# Antibody variants against an Eikenella EFTu/EF1A domain protein

The target was the translation elongation factor EFTu/EF1A C-terminal domain-containing protein from Eikenella.

Target sequence: MFAATVVFFRNRSEDFPVEAFPQRIRSRTHFPAEGYRPHFAPKGSREMLGIVFATFEHTRFDEPLQAGLDYLYPDRVDYSALRPGTEFWIMEGGTAVGEGVIIANGHPSAKQAT

Starting Fv, numbered sequentially along each chain: VH: QVQLQESGPGLVKPSETLSLTCTVSGFSVSNYNWHWVRQAPGKGLEWLGVIDNNEDTYYNTPFTSRLTISVDTSKNQFSLKLSSVTAADTAVYYCARDHLGPFDHWGQGTLVTVSS VL: EIVLTQSPDFQSVTPKEKVTITCRASQSVLSDLHWYQQKPDQSPKLLIKHASLLESGIPSRFSGSGSGTDFTLTINSLEAEDAATYYCQQNTNFRSTFGQGTKLEIK

This is the structural model for those sequences.
């Protein structure tokens, strides 16, 4: 499990040229639940990395919040691009629904499960 | 380049309303959260409030009855109104951008003096 | 309200020494803790974001650590230009607060 600070967009609707990445920005109608499985795309890359949202500190649009994350395919996909300080898009297909930044490995959860 | 610039009167009389505007260039005001922070002479930073991407506002508790933050998307600006000012409201006022939590861009600050 | 308490309030330091400034939060802010430098007559400048991530353009002698309630800003080998006031800041639940500040002066 690793952590990121994320924002899910509210009231965003932007289209870009067909060759752009992301192709569009949209807002979700409902805040995603735990177990949500988007892709993370490092900004400046077309790389699509499957992610699982394990925990959220809060469930509010437009607010920066901390999330606990897992890799969806840890044995088959190279996730090395998601290092501390990497900014990324939260992707559903060609659509960005949020953005975030990877937090450093020295982030112990205040609610660590030990 | 992202640039924030505060503007407004530098002198305000007691009991009147302090009114400031932050003009944003380089990014759309609609895409971020925007804060006001002040600093009394020789004192620390005091957070006043925020307006978010949906124009919802959240104010520091002592200011909830006196503070209004608003946005004008057509001018790419957001504004502060602080009513019923006293000498204790004399400070440098900063506007700032919130990107994923930290305030990464600040205006240069504008001194507002409350005096008769 | 989340109160941030910095220590020390003031420190007079010799160049090239290691400086440590602490920030304690009254309740957990996880990693939502940021550090700013402010020189006289200037706006605050972001140094460290999310407890430990160095902002672009900030010298590597600055570092941050901690999570939850206890956080530290470290300046390895202080330079004269680092004389300033330093603030920690949290931005949780759309209710941001700053620490009271730590002023560093050069001996």
């Amino acid at each position: 499990m690793f952590a990121a600070t994320v924002v899910f967009f509210r009231n965003r609707s932007e289209d870009f040229p067909v060759e752009a990445f992301p192709q569009r920005i949209r807002s979700r109608t409902h805040f995603p639940a735990e177990g949500y499985r988007p892709h993370f795309a490092p900004k400046g890359s077309r790389e699509m990395l499957g992610i699982v949202f394990a925990t959220f500190e809060h469930t509010r649009f437009d607010e920066p919040l901390q999330a606990g994350l897992d890799y969806l395919y840890p044995d088959r996909v190279d996730y090395s691009a998601l290092r501390p300080g990497t900014e990324f898009w939260i992707m559903e297909g060609g659509t960005a629904v949020g953005e975030g930044v990877i937090i450093a490995n020295g982030h112990p959860s205040a609610k660590q499960a030990t | 380049q992202v640039q924030l610039q505060e503007s407004g009167p530098g002198l305000v009389k007691p009991s009147e309303t302090l009114s400031l505007t932050c003009t944003v260039s380089g990014f759309s005001v609609s895409n971020y959260n925007w804060h006001w922070v002040r600093q009394a002479p020789g004192k620390g930073l005091e957070w006043l409030g925020v307006i978010d991407n949906n124009e919802d506002t959240y104010y520091n508790t002592p200011f909830t009855s006196r503070l209004t933050i608003s946005v004008d998307t057509s001018k790419n600006q957001f504004s502060l109104k602080l009513s019923s000012v006293t000498a204790a409201d004399t400070a440098v006022y900063y506007c700032a951008r919130d990107h994923l939590g930290p305030f990464d861009h600040w205006g240069q600050g504008t001194l507002v003096t409350v005096s008769s | 309200e989340i109160v941030l308490t910095q220590s020390p309030d003031f420190q007079s330091v010799t160049p090239k020494e290691k400086v440590t400034i602490t920030c304690r939060a009254s309740q957990s802010v996880l990693s939502d803790l940021h550090w700013y430098q402010q020189k006289p007559d200037q706006s605050p400048k972001l140094l460290i974001k999310h407890a430990s991530l160095l902002e672009s353009g900030i010298p590597s002698r600055f570092s941050g650590s901690g999570s939850g309630t206890d956080f530290t800003l470290t300046i390895n080998s202080l330079e004269a230009e680092d004389a300033a006031t330093y603030y920690c800041q949290q931005n949780t639940n759309f209710r941001s607060t700053f620490g009271q500040g730590t002023k560093l002066e050069i001996k």

Every structure described here, and every gain, loss or neutral effect, was computed rather than measured.

1. VL N93D was predicted to bind worse than the starting design, which served as the first reference. The edit put a negative charge into CDR-L3, but neither antibody could be placed reliably on the target, so no contact explained the loss.

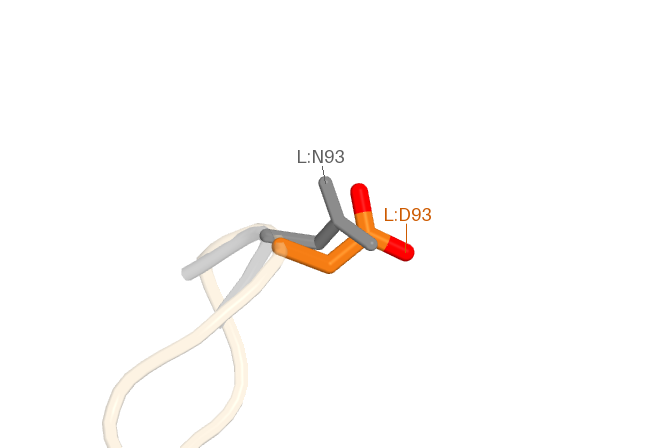
VL N93D is shown with the old binder laid onto the new pose, the old side chain gray and the new one orange; target residues, blue in the close-ups, are too distant to appear here. Each close-up shows one of several predicted models, with close polar atoms joined by dashes; only those that persist from model to model count as bonds in the text.

2. VH N31D also gave a predicted loss. This was the same amide-to-acid exchange, now in CDR-H1. The binding mode was uncertain with either residue, leaving the cause open, and the starting design remained the reference.

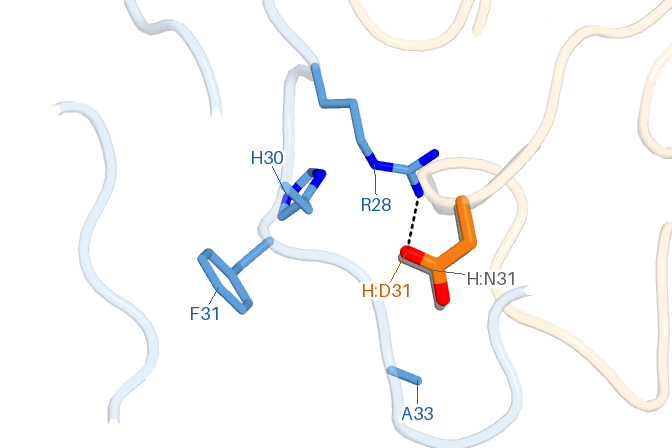
VH N31D is shown with target R28, H30, F31 and A33, the old binder laid onto the new pose.

3. VL S28R was inferior to the reference by the score. A long, positive side chain in CDR-L1 left the antibody still without a dependable pose, so there were no contacts to interpret. The edit was dropped.

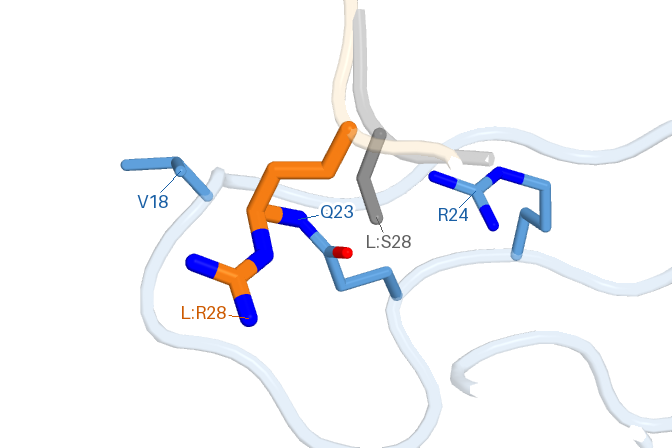
VL S28R is shown with target V18, Q23 and R24, the old binder laid onto the new pose.

4. VH N54S produced a large predicted gain and became the reference. The antibody now took up a defined position, with S54 in CDR-H2 lying against target R10 and hydrogen bonding to target N11 and D62. Serine probably suited the spot because its short side chain could offer a hydroxyl between these target loops, where the larger amide may not have fitted.

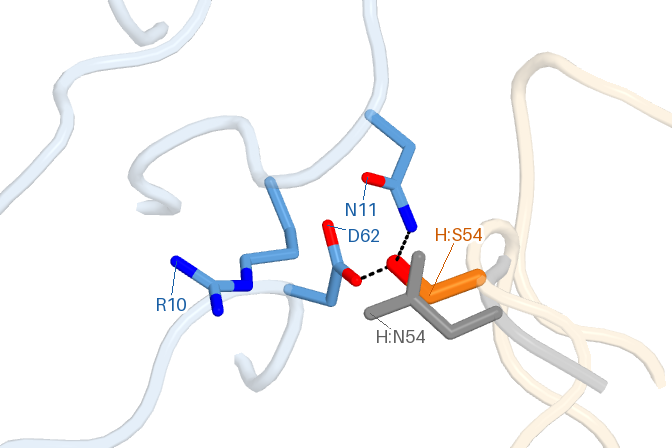
VH N54S is shown with target R10, N11 and D62.

5. VH N31E/VL F94E was predicted to weaken binding. In the reference, VH N31 rested against target R12 and hydrogen bonded to it, while VL F94 in CDR-L3 lay on target E63 and made a backbone hydrogen bond there. The candidate adopted a different pose, with VH E31 bonded to target T29 and H30 and VL E94 lacking a consistent partner. Repulsion between VL E94 and target E63 was a plausible cause, though the paired edits could not be separated.

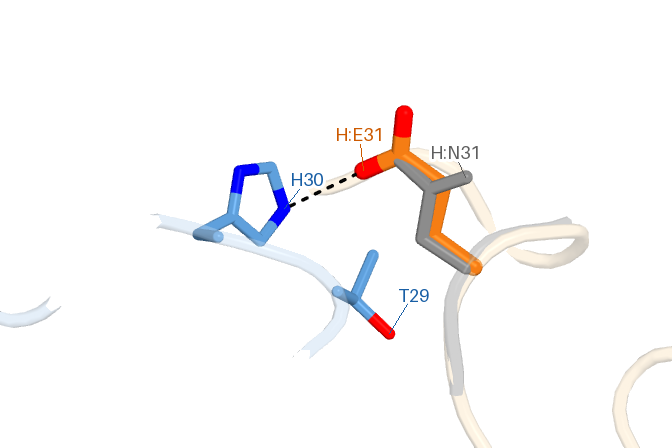
VH N31E is shown with target T29 and H30, the old binder laid onto the new pose.

6. VH G101D/VL S31Y was likewise predicted to bind worse. VH G101 in CDR-H3 had just grazed target P64, and VL S31 in CDR-L1 had hydrogen bonded through its backbone to target Q66 and also to the backbone of target G106. The pose changed, taking VL Y31 to target M48 and G93 and leaving VH D101 with no lasting contact. A carboxylate may have been unwelcome beside the proline ring, but either edit could have contributed. Candidate 4 stayed the reference.

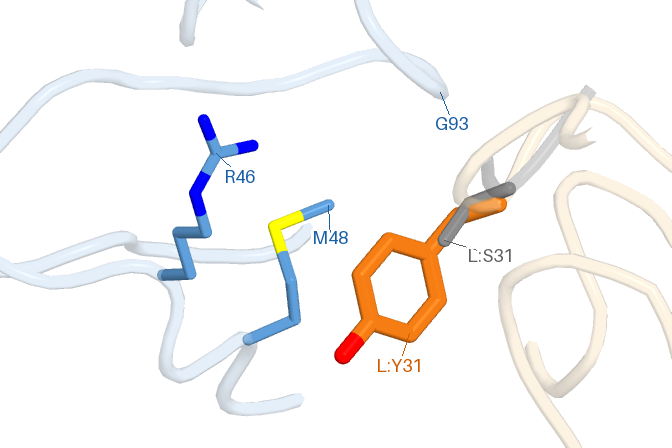
VL S31Y is shown with target R46, M48 and G93, the old binder laid onto the new pose.

7. VH L100Q caused a large predicted loss. The CDR-H3 leucine had sat on a strand surface formed by target V7, E99, G100 and V101, and with glutamine the model no longer settled on a pose. The two valines and the glycine offer a largely nonpolar seat, where burying an amide would probably cost hydration with little in return.

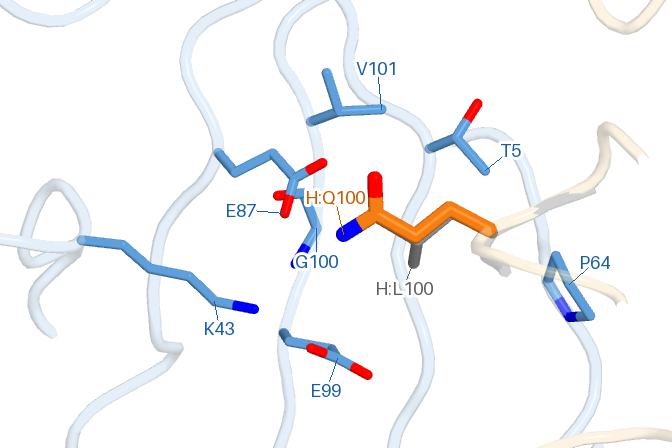
VH L100Q is shown on the earlier design's pose, with target residues including T5, E99, G100 and V101.

8. VH N53R/VL S31Y was predicted to strengthen binding, and both edits passed into the reference. VH N53 in CDR-H2 had only brushed target R12 and D62. Arginine packed against target F9 and D62 and formed a salt bridge with target E99, although it came near the positive target R12. VL Y31 kept the backbone bond to target Q66 and spread over target A3, I103 and A104, a nonpolar patch suited to a ring. Elsewhere, VH S54 added a backbone bond to target D62 and VH H99 engaged target E87, while VL L30, H50 and F94 lost interactions with target E57, T5 and E63, respectively. This comparison could not assign the gain to either edit.

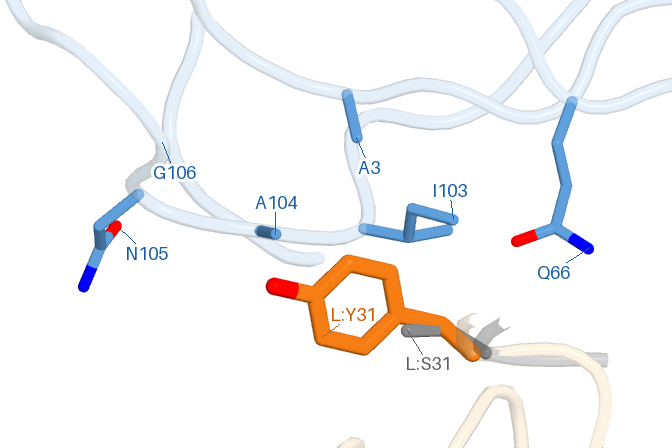
VL S31Y is shown with target A3, Q66, I103, A104, N105 and G106.

9. VH G101A was superior by the score and became the reference. Where glycine had scarcely reached target P64, alanine packed against it. VL L30 also picked up target P108 and VL F94 regained its backbone bond to target E63, though VH R53 left target F9. The methyl group probably filled a small gap beside the proline without the charge that aspartate had brought, and it may also have steadied CDR-H3.

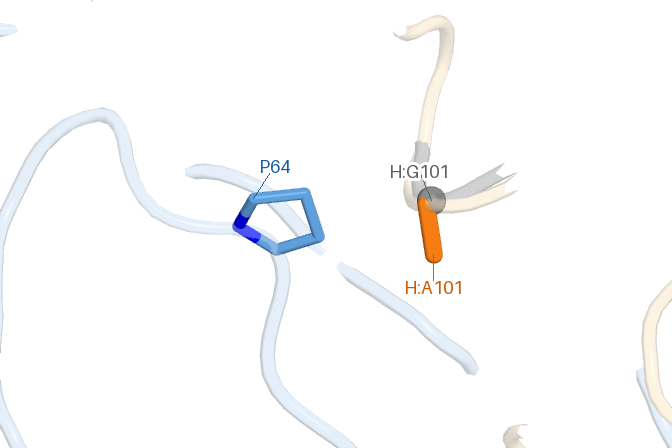
VH G101A is shown with target P64.

10. VL V29I left predicted binding about the same and was not kept. This CDR-L1 residue bonded to target Q66 through its backbone in both designs, which may be why a slightly larger side chain mattered little. A hydrogen bond from VL H50 to target T5 returned without evident benefit.

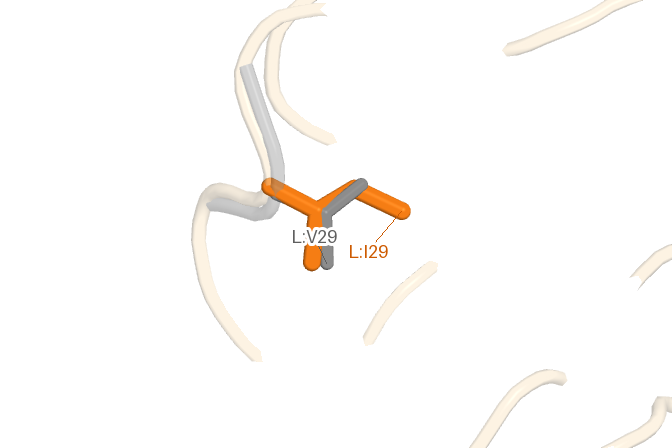
VL V29I is shown, with no target residue near enough to draw.

11. VL Y31S/S52G was roughly level with the reference by the score. Serine at VL 31 gave up the packing against target A3, I103, A104 and P108 but preserved the backbone bond to target Q66. VL 52 in CDR-L2 had no persistent target contact as either residue, and VL N93 gained a backbone bond to target R60. The ring thus looked dispensable, hinting that VH R53 mattered more in candidate 8, although compensation by VL S52G could not be excluded. The reference kept its tyrosine.

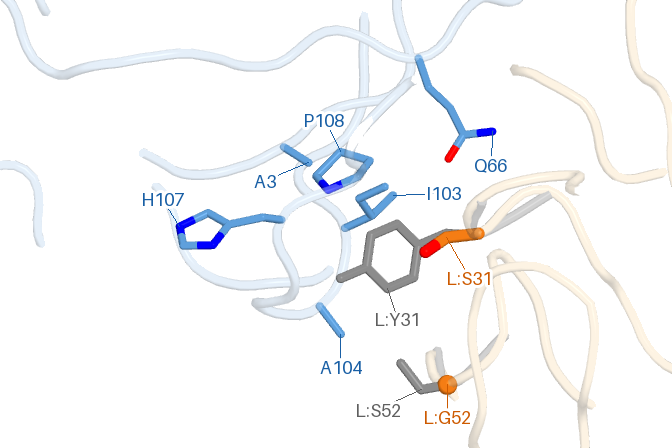
VL Y31S/S52G is shown with target A3, Q66, I103, A104, H107 and P108.

12. VH D52S had an essentially neutral predicted effect. The CDR-H2 aspartate had pressed against target D62, acid beside acid, whereas serine hardly reached it. VH R53 gained a salt bridge to target D62 and packing with target F9 and moved clear of target R12, and VH S54 packed against target R10. However, VH N31 lost its hydrogen bond to target R12 and VL F94 its backbone bond to target E63. These changes may have cancelled out, and the edit was not carried forward.

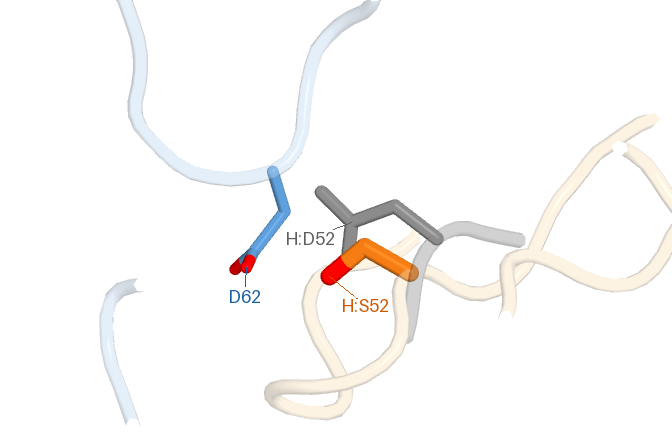
VH D52S is shown with target D62.

13. VH L100E/VL L30Y was predicted to bind far worse. VH L100 had occupied the nonpolar strand surface, and VL L30 had lain along target Q66, P108, S109 and A110. In the candidate's altered pose, VH E100 only skimmed target R37 and VL Y30 rested on target M48. Given the glutamine result, a charge at VH 100 was the likelier cause, but VL L30Y was never tested alone.

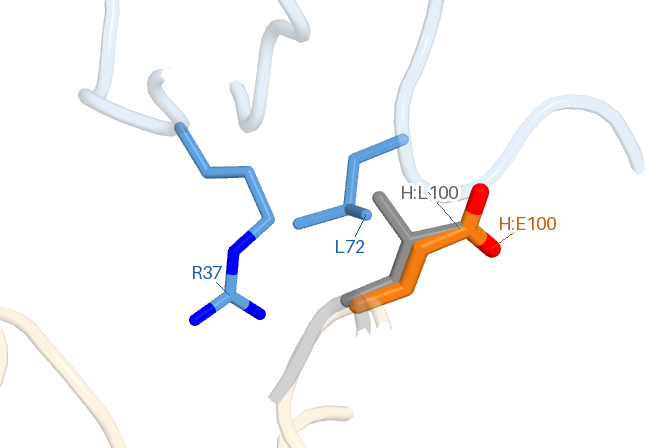
VH L100E is shown with target R37 and L72, the old binder laid onto the new pose.

14. VL S28H made no appreciable difference to predicted binding, and the reference stood. Serine had no regular partner and histidine made only glancing contact with target Q112, as might be expected at the rim of an interface. VH R53 regained target F9 and VL H50 its bond to target T5, to no clear advantage.

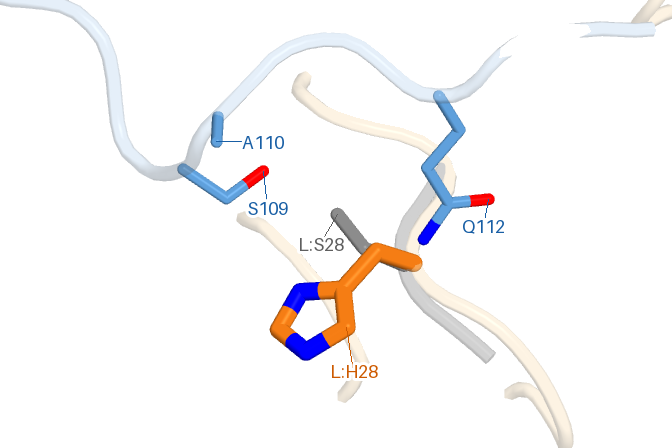
VL S28H is shown with target S109, A110 and Q112.

15. VH L100V was predicted to weaken binding greatly. Valine packed against target T5 in place of the leucine's partners, target V7, E99, G100 and V101. VH N31 lost its bond to target R12 and VH H99 its packing with target E87, and contacts gained elsewhere with target F9, R10 and T5 did not compensate. Nonpolar character alone was apparently insufficient: the shorter, beta-branched valine probably could not reach the surface that leucine covered.

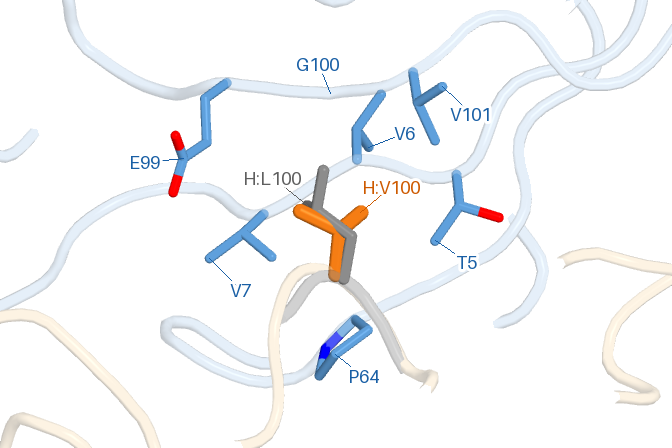
VH L100V is shown with target T5, V6, V7, P64, E99, G100 and V101.

16. VH R53W was inferior to the reference by the score. Tryptophan packed against target F9, R12 and D62 and hydrogen bonded to that aspartate, but the salt bridge to target E99 was gone, as were the contacts between VH H99 and target E87. A positive charge near target D62 and E99 seemed worth more than broad aromatic packing, even with target R12 close by, though the loss at VH H99 may have contributed.

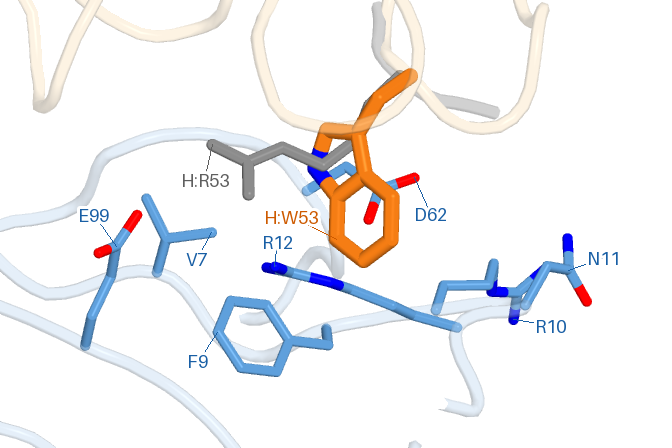
VH R53W is shown with target V7, F9, R10, N11, R12, D62 and E99.

17. VL V29L was predicted to bind about as well as the reference and was not adopted. As with isoleucine, the backbone bond to target Q66 survived, suggesting that these aliphatic side chains were interchangeable here. Renewed contacts of VH R53 with target F9 and VL H50 with target T5 again brought no clear gain.

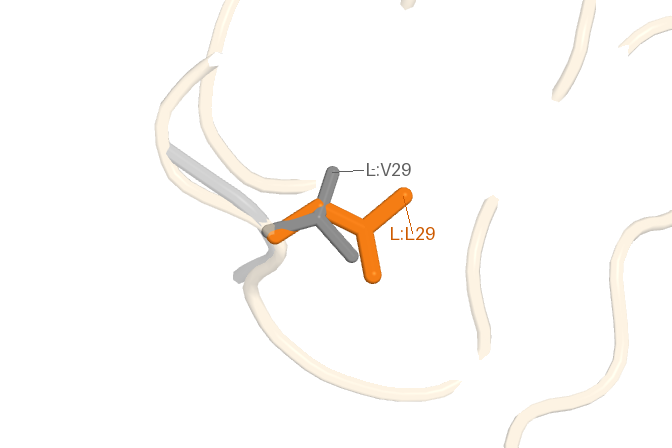
VL V29L is shown, with no target residue near enough to draw.

The best design overall was candidate 9, carrying VH N53R/N54S/G101A and VL S31Y. It was predicted to bind far better than the starting design, and its interface was modelled with confidence.

Final Fv: VH: QVQLQESGPGLVKPSETLSLTCTVSGFSVSNYNWHWVRQAPGKGLEWLGVIDRSEDTYYNTPFTSRLTISVDTSKNQFSLKLSSVTAADTAVYYCARDHLAPFDHWGQGTLVTVSS VL: EIVLTQSPDFQSVTPKEKVTITCRASQSVLYDLHWYQQKPDQSPKLLIKHASLLESGIPSRFSGSGSGTDFTLTINSLEAEDAATYYCQQNTNFRSTFGQGTKLEIK

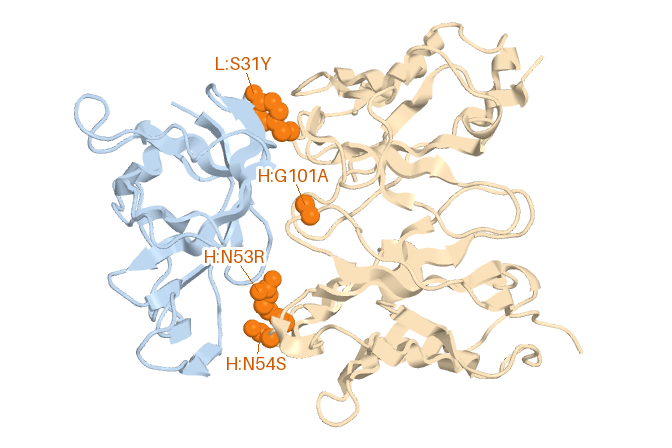
The final complex is shown with the target pale blue, the binder pale orange and the side chains that differ from the start as orange spheres.

Against this target, the predictions favored leucine at VH 100, seated on target V7 and E99 to V101, with a small nonpolar alanine at VH 101 against target P64. In CDR-H2 they favored a small hydrogen-bonding serine at VH 54, between target N11 and D62, and a long, positive arginine at VH 53 reaching target E99. VL contributed backbone hydrogen bonds to target Q66 and E63 and packing from L30 and F94. The side chains at VL 29 and VH 52, and probably VL 31, allowed some latitude, and extra contacts did not by themselves bring a predicted gain.

The clearest things to avoid were a polar or shorter residue at VH 100, asparagine at VH 54 and tryptophan in place of VH R53. New acidic side chains also fared badly in every candidate that carried one, although those edits either came in pairs or lacked a reliable pose, so the reason remained uncertain.